# Designing a minibinder against peptide deformylase

The target was bacterial peptide deformylase.

Target sequence: MKIILFGDPALRQTAKPVTVFHKKLGTLIDSMVDTLYSRDDGAALAANQVGILKRIVVIDYEDEYFELVNPEIVEASGEQTDNEGCLSYPGYFGQVKRYDFVKVKYQDRTGKINIIERSGNLARCLQHEIDHLDGILFIDRVVEDFLTHSESKNKIDLSSVISLSKDNN

Starting minibinder: DLNRVHARATVTVRGVTYAADVNADGTIIAMRRVDGDEPNPMDVVRRAVARGERLTITVSGAEDAHDAHRVQRRVAEALGVQPLY

Predicted complex (target, then binder):
């Protein structure tokens, strides 16, 4: 599938819960995983990033693999601040404050309830992906007023990127 | 055995190809430039990544698709690629 970029309206829309757990859901999840694996730098992907407004996240990061349907943060504590980047705005990074610990309730592709607890980088990743399902982008949470380009090291104005990312009526 | 090759990665940056031997832990245990001499291949690639150059990484000898992705991720990380969410 094609990963859509900042400025596409789908990235600012709220994804809907999955209520039917059958073969088509599994096919969609498999296609999202293939899309994630097409990138050398891809750690996680939300369905919004491929233009699909369903509450689905796939993660393959730090030797852990998750398929999260209808994920919800049910506990959060602590804090951390570190660089984040997004597959939907490649090349730019910003410092983002997150909870250090999260407890996430979710369903697998069969609808079975699971709970995970993670800290650090995986907790950051989970919060980033769950934000995507609500149309929230990492740039909404950057603590500085700029993003930094990974190649040129040039800084760009955060407010300009936020404006680009929003659907203006 | 940390010295045993588990999988191999082909790493291409700016049209130059490198071969990396990766152990079961996902550690690069050897790296060389294909079709040329390079005394410090990891440092050359790491500097390219630090400049923002994109890598193409292809994995062979992995057990399955998930293991191939794990090896790809570990190689990319060792070469300084930052993960995208």
């Amino acid at each position: 599938m094609k990963i859509i970029l900042f400025g596409d309206p789908a990235l600012r829309q709220t994804a809907k819960p999955v209520t039917v757990f059958h073969k088509k859901l599994g096919t969609l999840i498999d296609s999202m995983v293939d899309t994630l694996y097409s990138r050398d730098d891809g750690a996680a992907l939300a369905a919004n990033q491929v233009g699909i407004l369903k509450r689905i996240v796939v993660i393959d990061y730090e030797d852990e693999y998750f398929e999260l349907v209808n994920p919800e943060i049910v506990e959060a504590s602590g804090e951390q601040t570190d660089n984040e980047g997004c597959l939907s705005y490649p090349g730019y990074f910003g410092q983002v404050k997150r909870y250090d610990f999260v407890k996430v309730k979710y369903q697998d592709r069969t609808g079975k309830i699971n709970i995970i607890e993670r800290s650090g980088n995986l907790a950051r990743c989970l919060q980033h992906e769950i934000d995507h399902l609500d149309g929230i982008l990492f740039i909404d949470r950057v603590v500085e007023d700029f993003l930094t380009h990974s190649e040129s090291k040039n800084k760009i104005d955060l407010s300009s990127v936020i404006s680009l990312s929003k659907d203006n009526n | 055995d940390l010295n045993r090759v588990h999988a191999r990665a082909t790493v291409t940056v700016r049209g130059v190809t490198y071969a990396a031997d990766v152990n079961a832990d996902g550690t690069i245990i050897a790296m060389r430039r294909v079709d040329g001499d390079e005394p410090n291949p990891m440092d050359v690639v790491r500097r390219a990544v630090a400049r923002g150059e994109r890598l193409t990484i292809t994995v062979s000898g992995a057990e399955d698709a998930h293991d191939a992705h794990r090896v790809q991720r570990r190689v990319a990380e060792a070469l300084g690629v930052q993960p995208l969410y």

Nothing here was measured: all structures and outcomes were computed predictions.

## Trial 1

With p.Ala65Val, p.Arg73Val and p.Tyr85Ser in the starting binder, the complex was predicted to be far less stable. The binder's C-terminal Tyr85 had nestled among target residues including Tyr61, Cys125 and His128, whereas Ala65 and Arg73, in its second helix, had made little or no contact. The variant could not be placed reliably on the target, and the starting design remained the current lead.

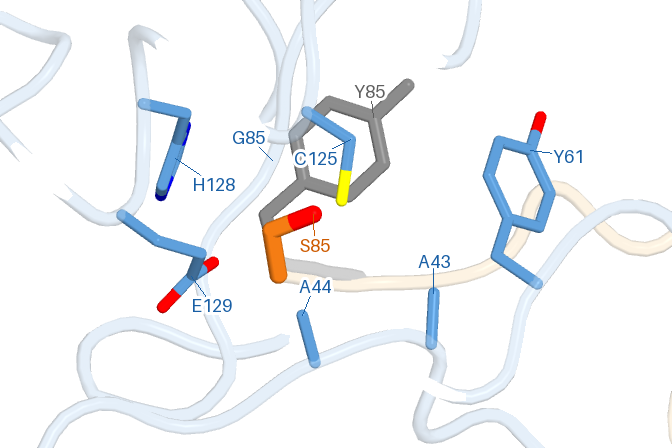
Close-up of p.Tyr85Ser, with the old side chain gray, the new one orange, and target residues including Tyr61, Cys125 and His128 blue. The close-ups each come from a single predicted structure, whose polar contacts are dashed; the text counts only contacts that most of the models share.

## Trial 2

Against the current lead, p.His69Lys and p.Tyr85Val were predicted to make a far poorer binder. His69, in the binder's second helix, had rested against target Tyr37, but the variant had no dependable binding position. Valine may have been too short to fill the tyrosine's pocket, although the lysine could also have contributed. Neither replacement was kept.

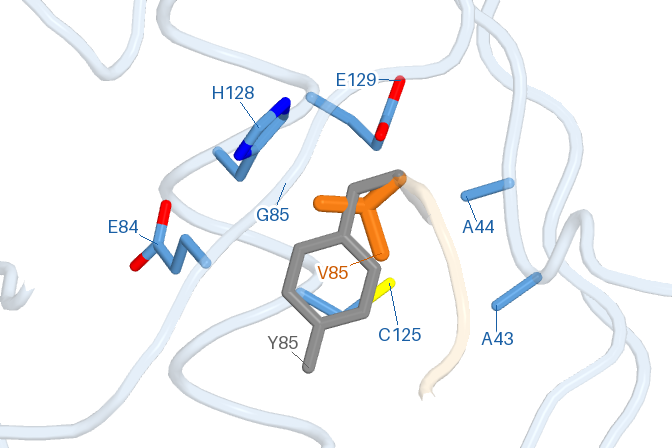
The p.Tyr85Val replacement beside target Glu84, Cys125 and His128.

## Trial 3

The binder was altered by p.Ala50Asp and p.His69Tyr, and its predicted grip loosened. Binder Tyr69 kept the contact with target Tyr37, reached Leu36 and Asp60, and hydrogen-bonded to the Gly42 backbone. Position 50, in the binder's first helix, only grazed target Lys153 before and after. The contacts did not explain the decline, and the pair was dropped.

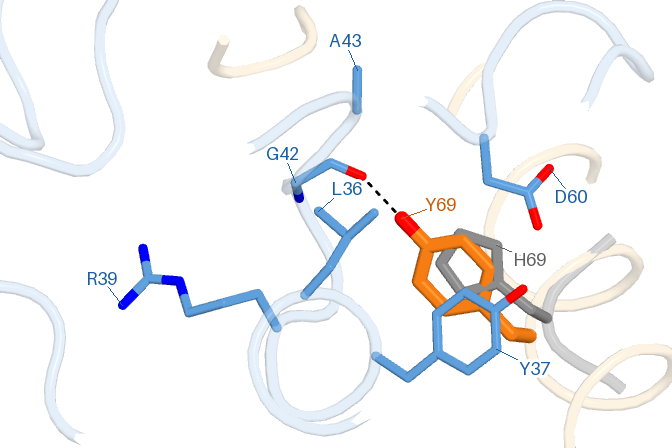
The p.His69Tyr replacement with target Leu36, Tyr37, Gly42 and Asp60.

## Trial 4

When the binder acquired p.Tyr85Ser alone, the modelled complex was far less stable, with no reliable arrangement of the partners. Besides filling its pocket, binder Tyr85 had hydrogen-bonded to target Tyr61 and, through its backbone, to Gln49, Gly85 and Leu87. Serine offers a hydroxyl but little nonpolar surface, which suggested that side-chain packing held the tail in place. This rejected replacement was enough to reproduce the outcome of trial 1.

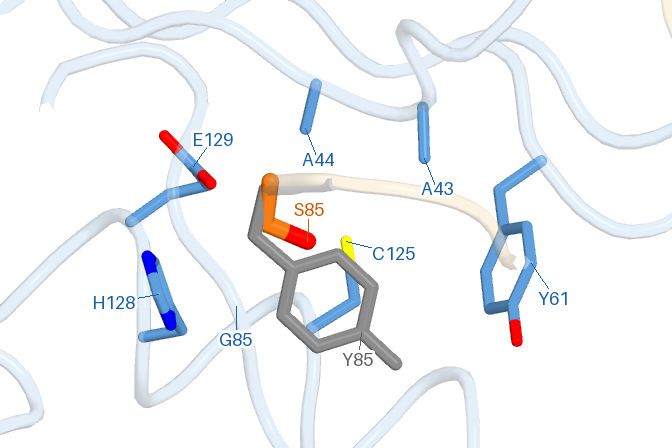
The p.Tyr85Ser replacement among target Ala43, Tyr61, Cys125 and His128.

## Trial 5

Compared with the current lead, p.His66Arg, p.Leu84Phe and p.Tyr85Leu were predicted to give a better binder. In the binder's second helix, Arg66 lay against target Tyr37, as histidine had, and also reached Tyr65. In the tail, Phe84 kept leucine's backbone hydrogen bonds to target Asp41 and Ala43 and its packing against loop residues such as Leu87 and Pro90, while adding Gly91.

Binder Leu85 lost several of tyrosine's hydrogen bonds but still touched target Tyr61, Glu84, Arg124, Cys125 and His128, so this pocket apparently did not require a ring. No single replacement could be credited, and all three entered the current lead.

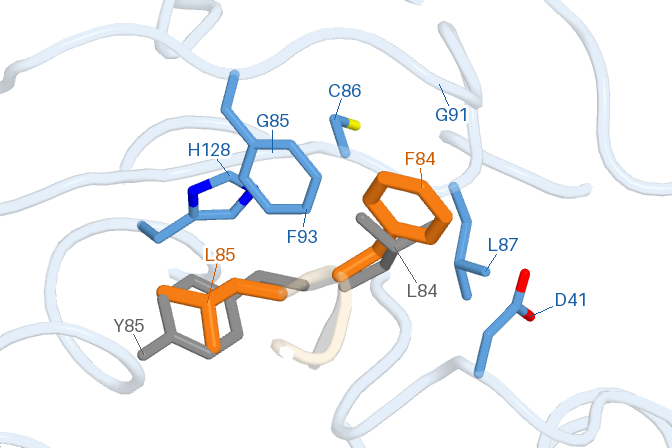
The p.Tyr85Leu and p.Leu84Phe replacements with target Asp41, Leu87, Phe93 and His128.

## Trial 6

The binder received p.Ala65Arg, and its computed grip stayed about the same. Binder Ala65 had only brushed target Tyr37, whereas arginine formed a salt bridge with target Asp34. A charge pair at the edge of an interface competes with water, which may explain the lack of benefit. Alanine was retained.

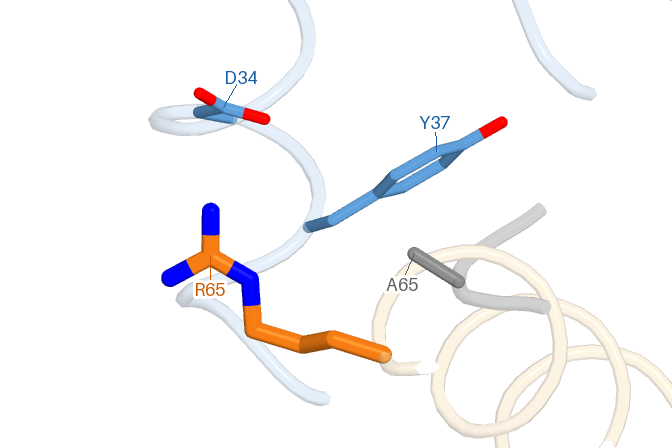
The p.Ala65Arg replacement near target Asp34 and Tyr37.

## Trial 7

With p.Arg66Phe, the complex was expected to be less stable. The ring lay against target Asp34 and Tyr37 but lost arginine's contact with Tyr65. Nearby, binder Arg70 left target Asp63, while binder Arg74 gained a salt bridge to target Asp60. A bulky, rigid ring may have seated the helix less favorably. The current lead kept Arg66.

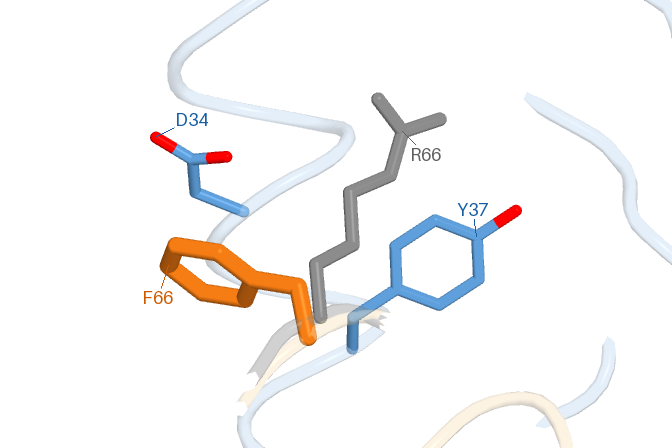
The p.Arg66Phe replacement by target Asp34 and Tyr37, with the old binder superimposed on the new pose.

## Trial 8

Relative to the current lead, p.Arg66Lys and p.Arg74Glu were predicted to leave a much poorer binder. Arg74, in the binder's second helix, had formed a salt bridge with target Asp63; glutamate instead put a negative charge near both Asp60 and Asp63. Repulsion was a plausible cause, but binder Lys66 also lost target Tyr65 while keeping Tyr37, and the effects were not separated. Both were discarded.

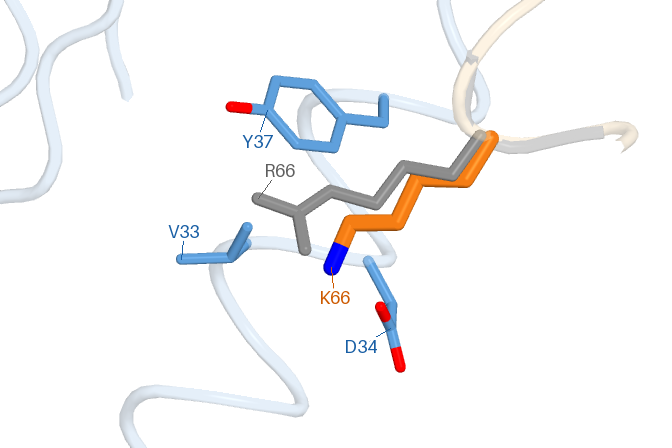
The p.Arg66Lys replacement by target Val33, Asp34 and Tyr37, with the old binder overlaid on the new pose.

## Trial 9

The binder's tail was changed by p.Gln82Ser and p.Phe84Leu, and its modelled hold weakened. Binder Ser82 still touched target Phe93 but lacked glutamine's hydrogen bond to the Asn83 backbone, and binder Leu84 gave up target Gly91. Both smaller side chains seemed to fall short of their former partners, and the current lead stood.

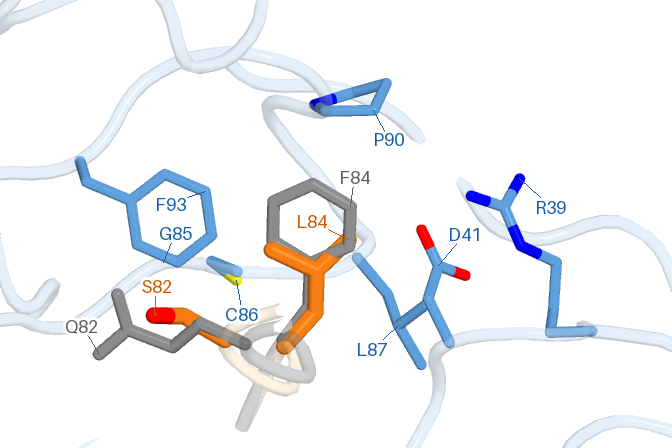
The p.Phe84Leu and p.Gln82Ser replacements with target Asp41, Leu87, Pro90 and Phe93.

## Trial 10

Once the binder carried p.Ala65Ser and p.Phe84Gln, the predicted complex was less stable. Binder position 65 still only skimmed target Tyr37. Binder Gln84 gained a hydrogen bond to the backbone of target Cys86 but lost Pro90 and Gly91, and its neighbors Gln82 and Pro83 also lost contacts. The new polar bond probably could not repay the lost ring packing. Neither replacement went forward.

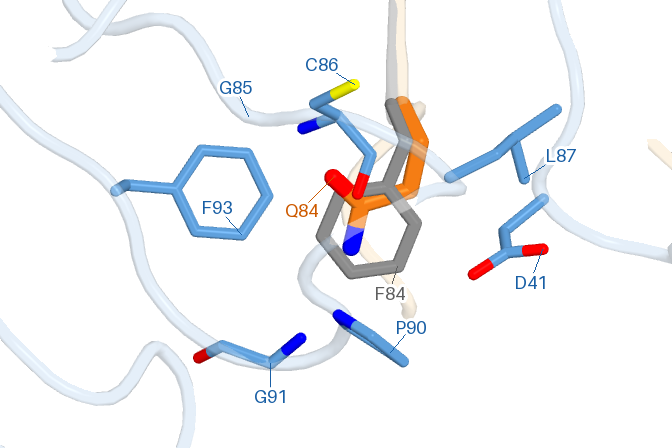
The p.Phe84Gln replacement among target Cys86, Pro90, Gly91 and Phe93.

## Trial 11

Against the current lead, p.His69Trp was predicted to yield a better binder. Tryptophan preserved histidine's packing against target Tyr37 and Asp60 and added a hydrogen bond to the Arg39 backbone. Binder Arg66 and Arg70 also gained salt bridges to target Asp60 and Asp63, respectively. The indole's particular shape and hydrogen-bond donor may have mattered more than ring size, since tyrosine had been part of a setback in trial 3. Trp69 joined the current lead.

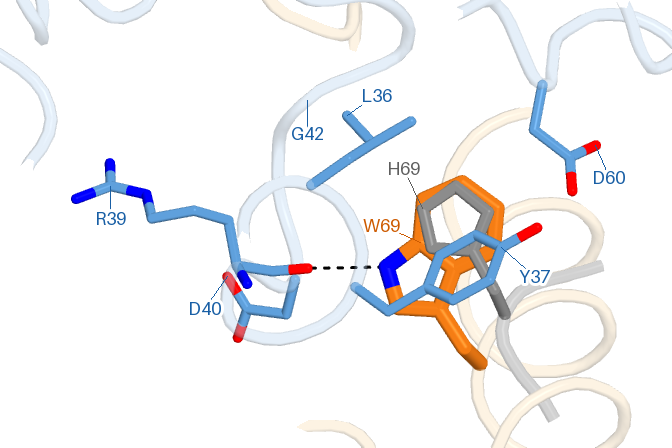
The p.His69Trp replacement beside target Tyr37, Arg39 and Asp60.

## Trial 12

The binder was altered by p.Trp69Arg, p.Pro83Ile and p.Leu85Phe, and its predicted grip loosened greatly. Binder Arg69 hydrogen-bonded to the backbone of target Tyr37 but lost Arg39 and Asp60, while binder Gln72 and Arg73 lost their hydrogen bonds to target Asp40. In the tail, Ile83 added contact with target Asp41, and Phe85 with target Ala43 and Leu87. Losses along the helix may have outweighed these additions, or the tail may have missed proline's rigidity. The current lead was unchanged.

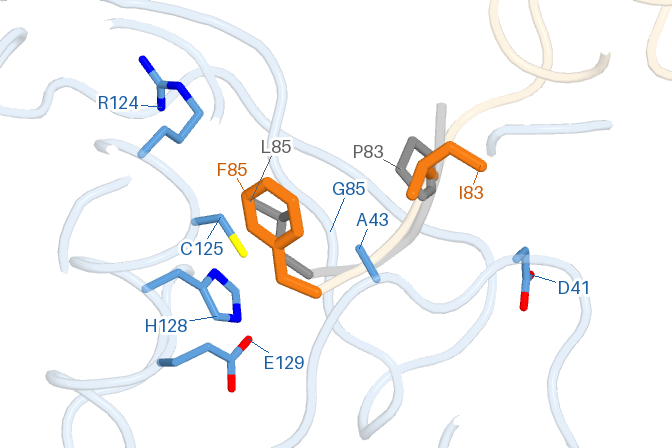
The p.Leu85Phe and p.Pro83Ile replacements with target Asp41, Ala43, Cys125 and His128.

## Trial 13

With p.Ala50Lys, p.Arg70Leu and p.Leu85Asp, the complex was computed to be far less stable, and no trustworthy placement emerged. Binder Ala50 had scarcely met the target, but leucine could not reproduce Arg70's salt bridge to target Asp63. Aspartate at binder position 85 would also have brought a charge into the pocket that had held leucine, probably at a high cost in lost hydration. All three were dropped.

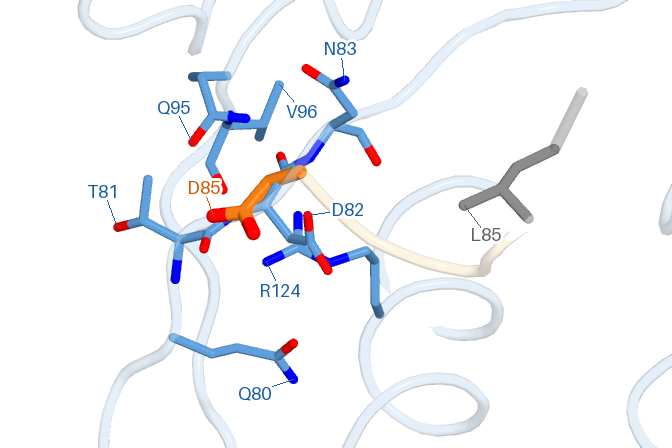
The p.Leu85Asp replacement with target Asp82, Asn83 and Arg124, the variant superimposed on the earlier design's pose.

## Trial 14

Compared with the current lead, p.Trp69Val, p.Glu77Phe and p.Leu85Gln were predicted to make a much poorer binder. Binder Val69 retained only target Tyr37, and binder Gln85 lost target Tyr61 and Arg124 despite an extra hydrogen bond to Gly85. In the second helix, Phe77 met target Asp41, Gly42 and Tyr61, where glutamate had made only glancing contact. That gain apparently could not offset thinner packing elsewhere, and the variant was set aside.

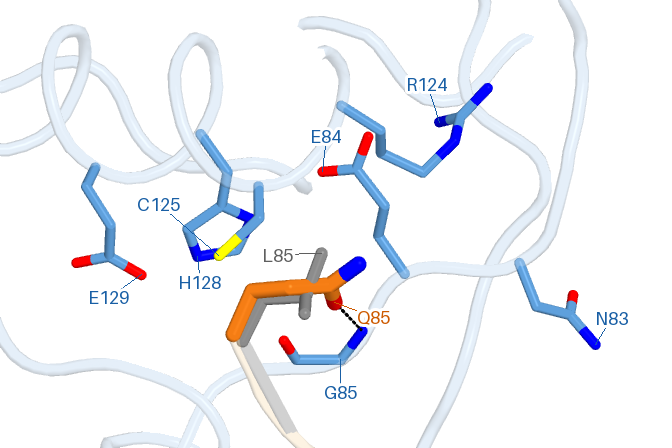
The p.Leu85Gln replacement among target Glu84, Gly85, Arg124 and His128.

## Trial 15

The binder took on p.Arg66Ala, p.Arg74Pro and p.Phe84Tyr, and its modelled hold weakened sharply. Binder Ala66 and Pro74 lost the salt bridges to target Asp60 and Asp63, and proline, lacking a backbone NH, may have distorted the helix. Binder Tyr84 traded packing against target Gly91 for a hydrogen bond to its backbone, with an effect that could not be separated from the others. None was kept.

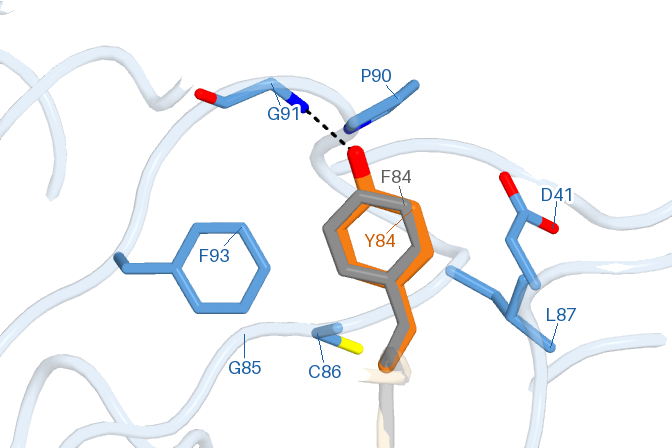
The p.Phe84Tyr replacement beside target Leu87, Pro90, Gly91 and Phe93.

## Trial 16

When the binder acquired p.Gly26Leu and p.Arg66Ile, the complex was predicted to be more stable. Leu26, in a binder loop, lightly brushed target Asp63, whereas glycine had had no lasting contact. Binder Ile66 kept only the packing against target Tyr37, and the salt bridges from binder Arg66 to target Asp60 and binder Arg70 to target Asp63 disappeared. The contacts did not account for the improvement. Both replacements were carried forward.

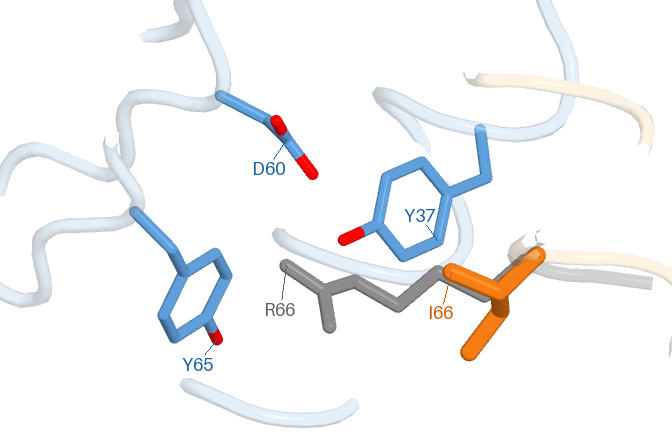
The p.Arg66Ile replacement with target Tyr37, Asp60 and Tyr65.

## The resulting design and what the target favored

The best design came from trial 16 and was predicted, with a confidently modelled interface, to bind far better than the start. It combined p.Gly26Leu, p.His66Ile, p.His69Trp, p.Leu84Phe and p.Tyr85Leu.

Final sequence: DLNRVHARATVTVRGVTYAADVNADLTIIAMRRVDGDEPNPMDVVRRAVARGERLTITVSGAEDAIDAWRVQRRVAEALGVQPFL

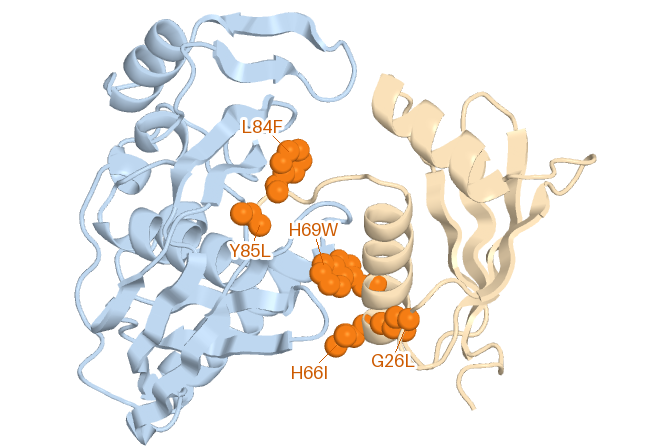
The whole final complex, with the target pale blue, the binder pale orange, and side chains that differ from the start as orange spheres.

The predictions favored an interface carried by the binder's tail and second helix. The tail paired its backbone with target Asp41, Ala43 and Gly85 and supplied two substantial hydrophobic side chains: Phe84 against target Leu87, Pro90 and Phe93, and Leu85 among target Tyr61, Cys125 and His128. Binder Gln82 and Pro83 supported them by contacting target Asn83 and Tyr61, respectively.

On the helix, the clearest preference was for Trp69 against target Tyr37, the only gain traced to a single replacement. Positive charge appeared to suit binder positions 70 and 74, whose arginines finished paired with target Asp60 and Asp63. Binder position 66 accommodated isoleucine or arginine.

The predictions argued directly against serine at binder position 85 and phenylalanine at 66. Combined replacements also cautioned, less decisively, against valine, aspartate, glutamine or phenylalanine at 85, smaller or polar residues at 84, removing Trp69, and glutamate or proline at 74.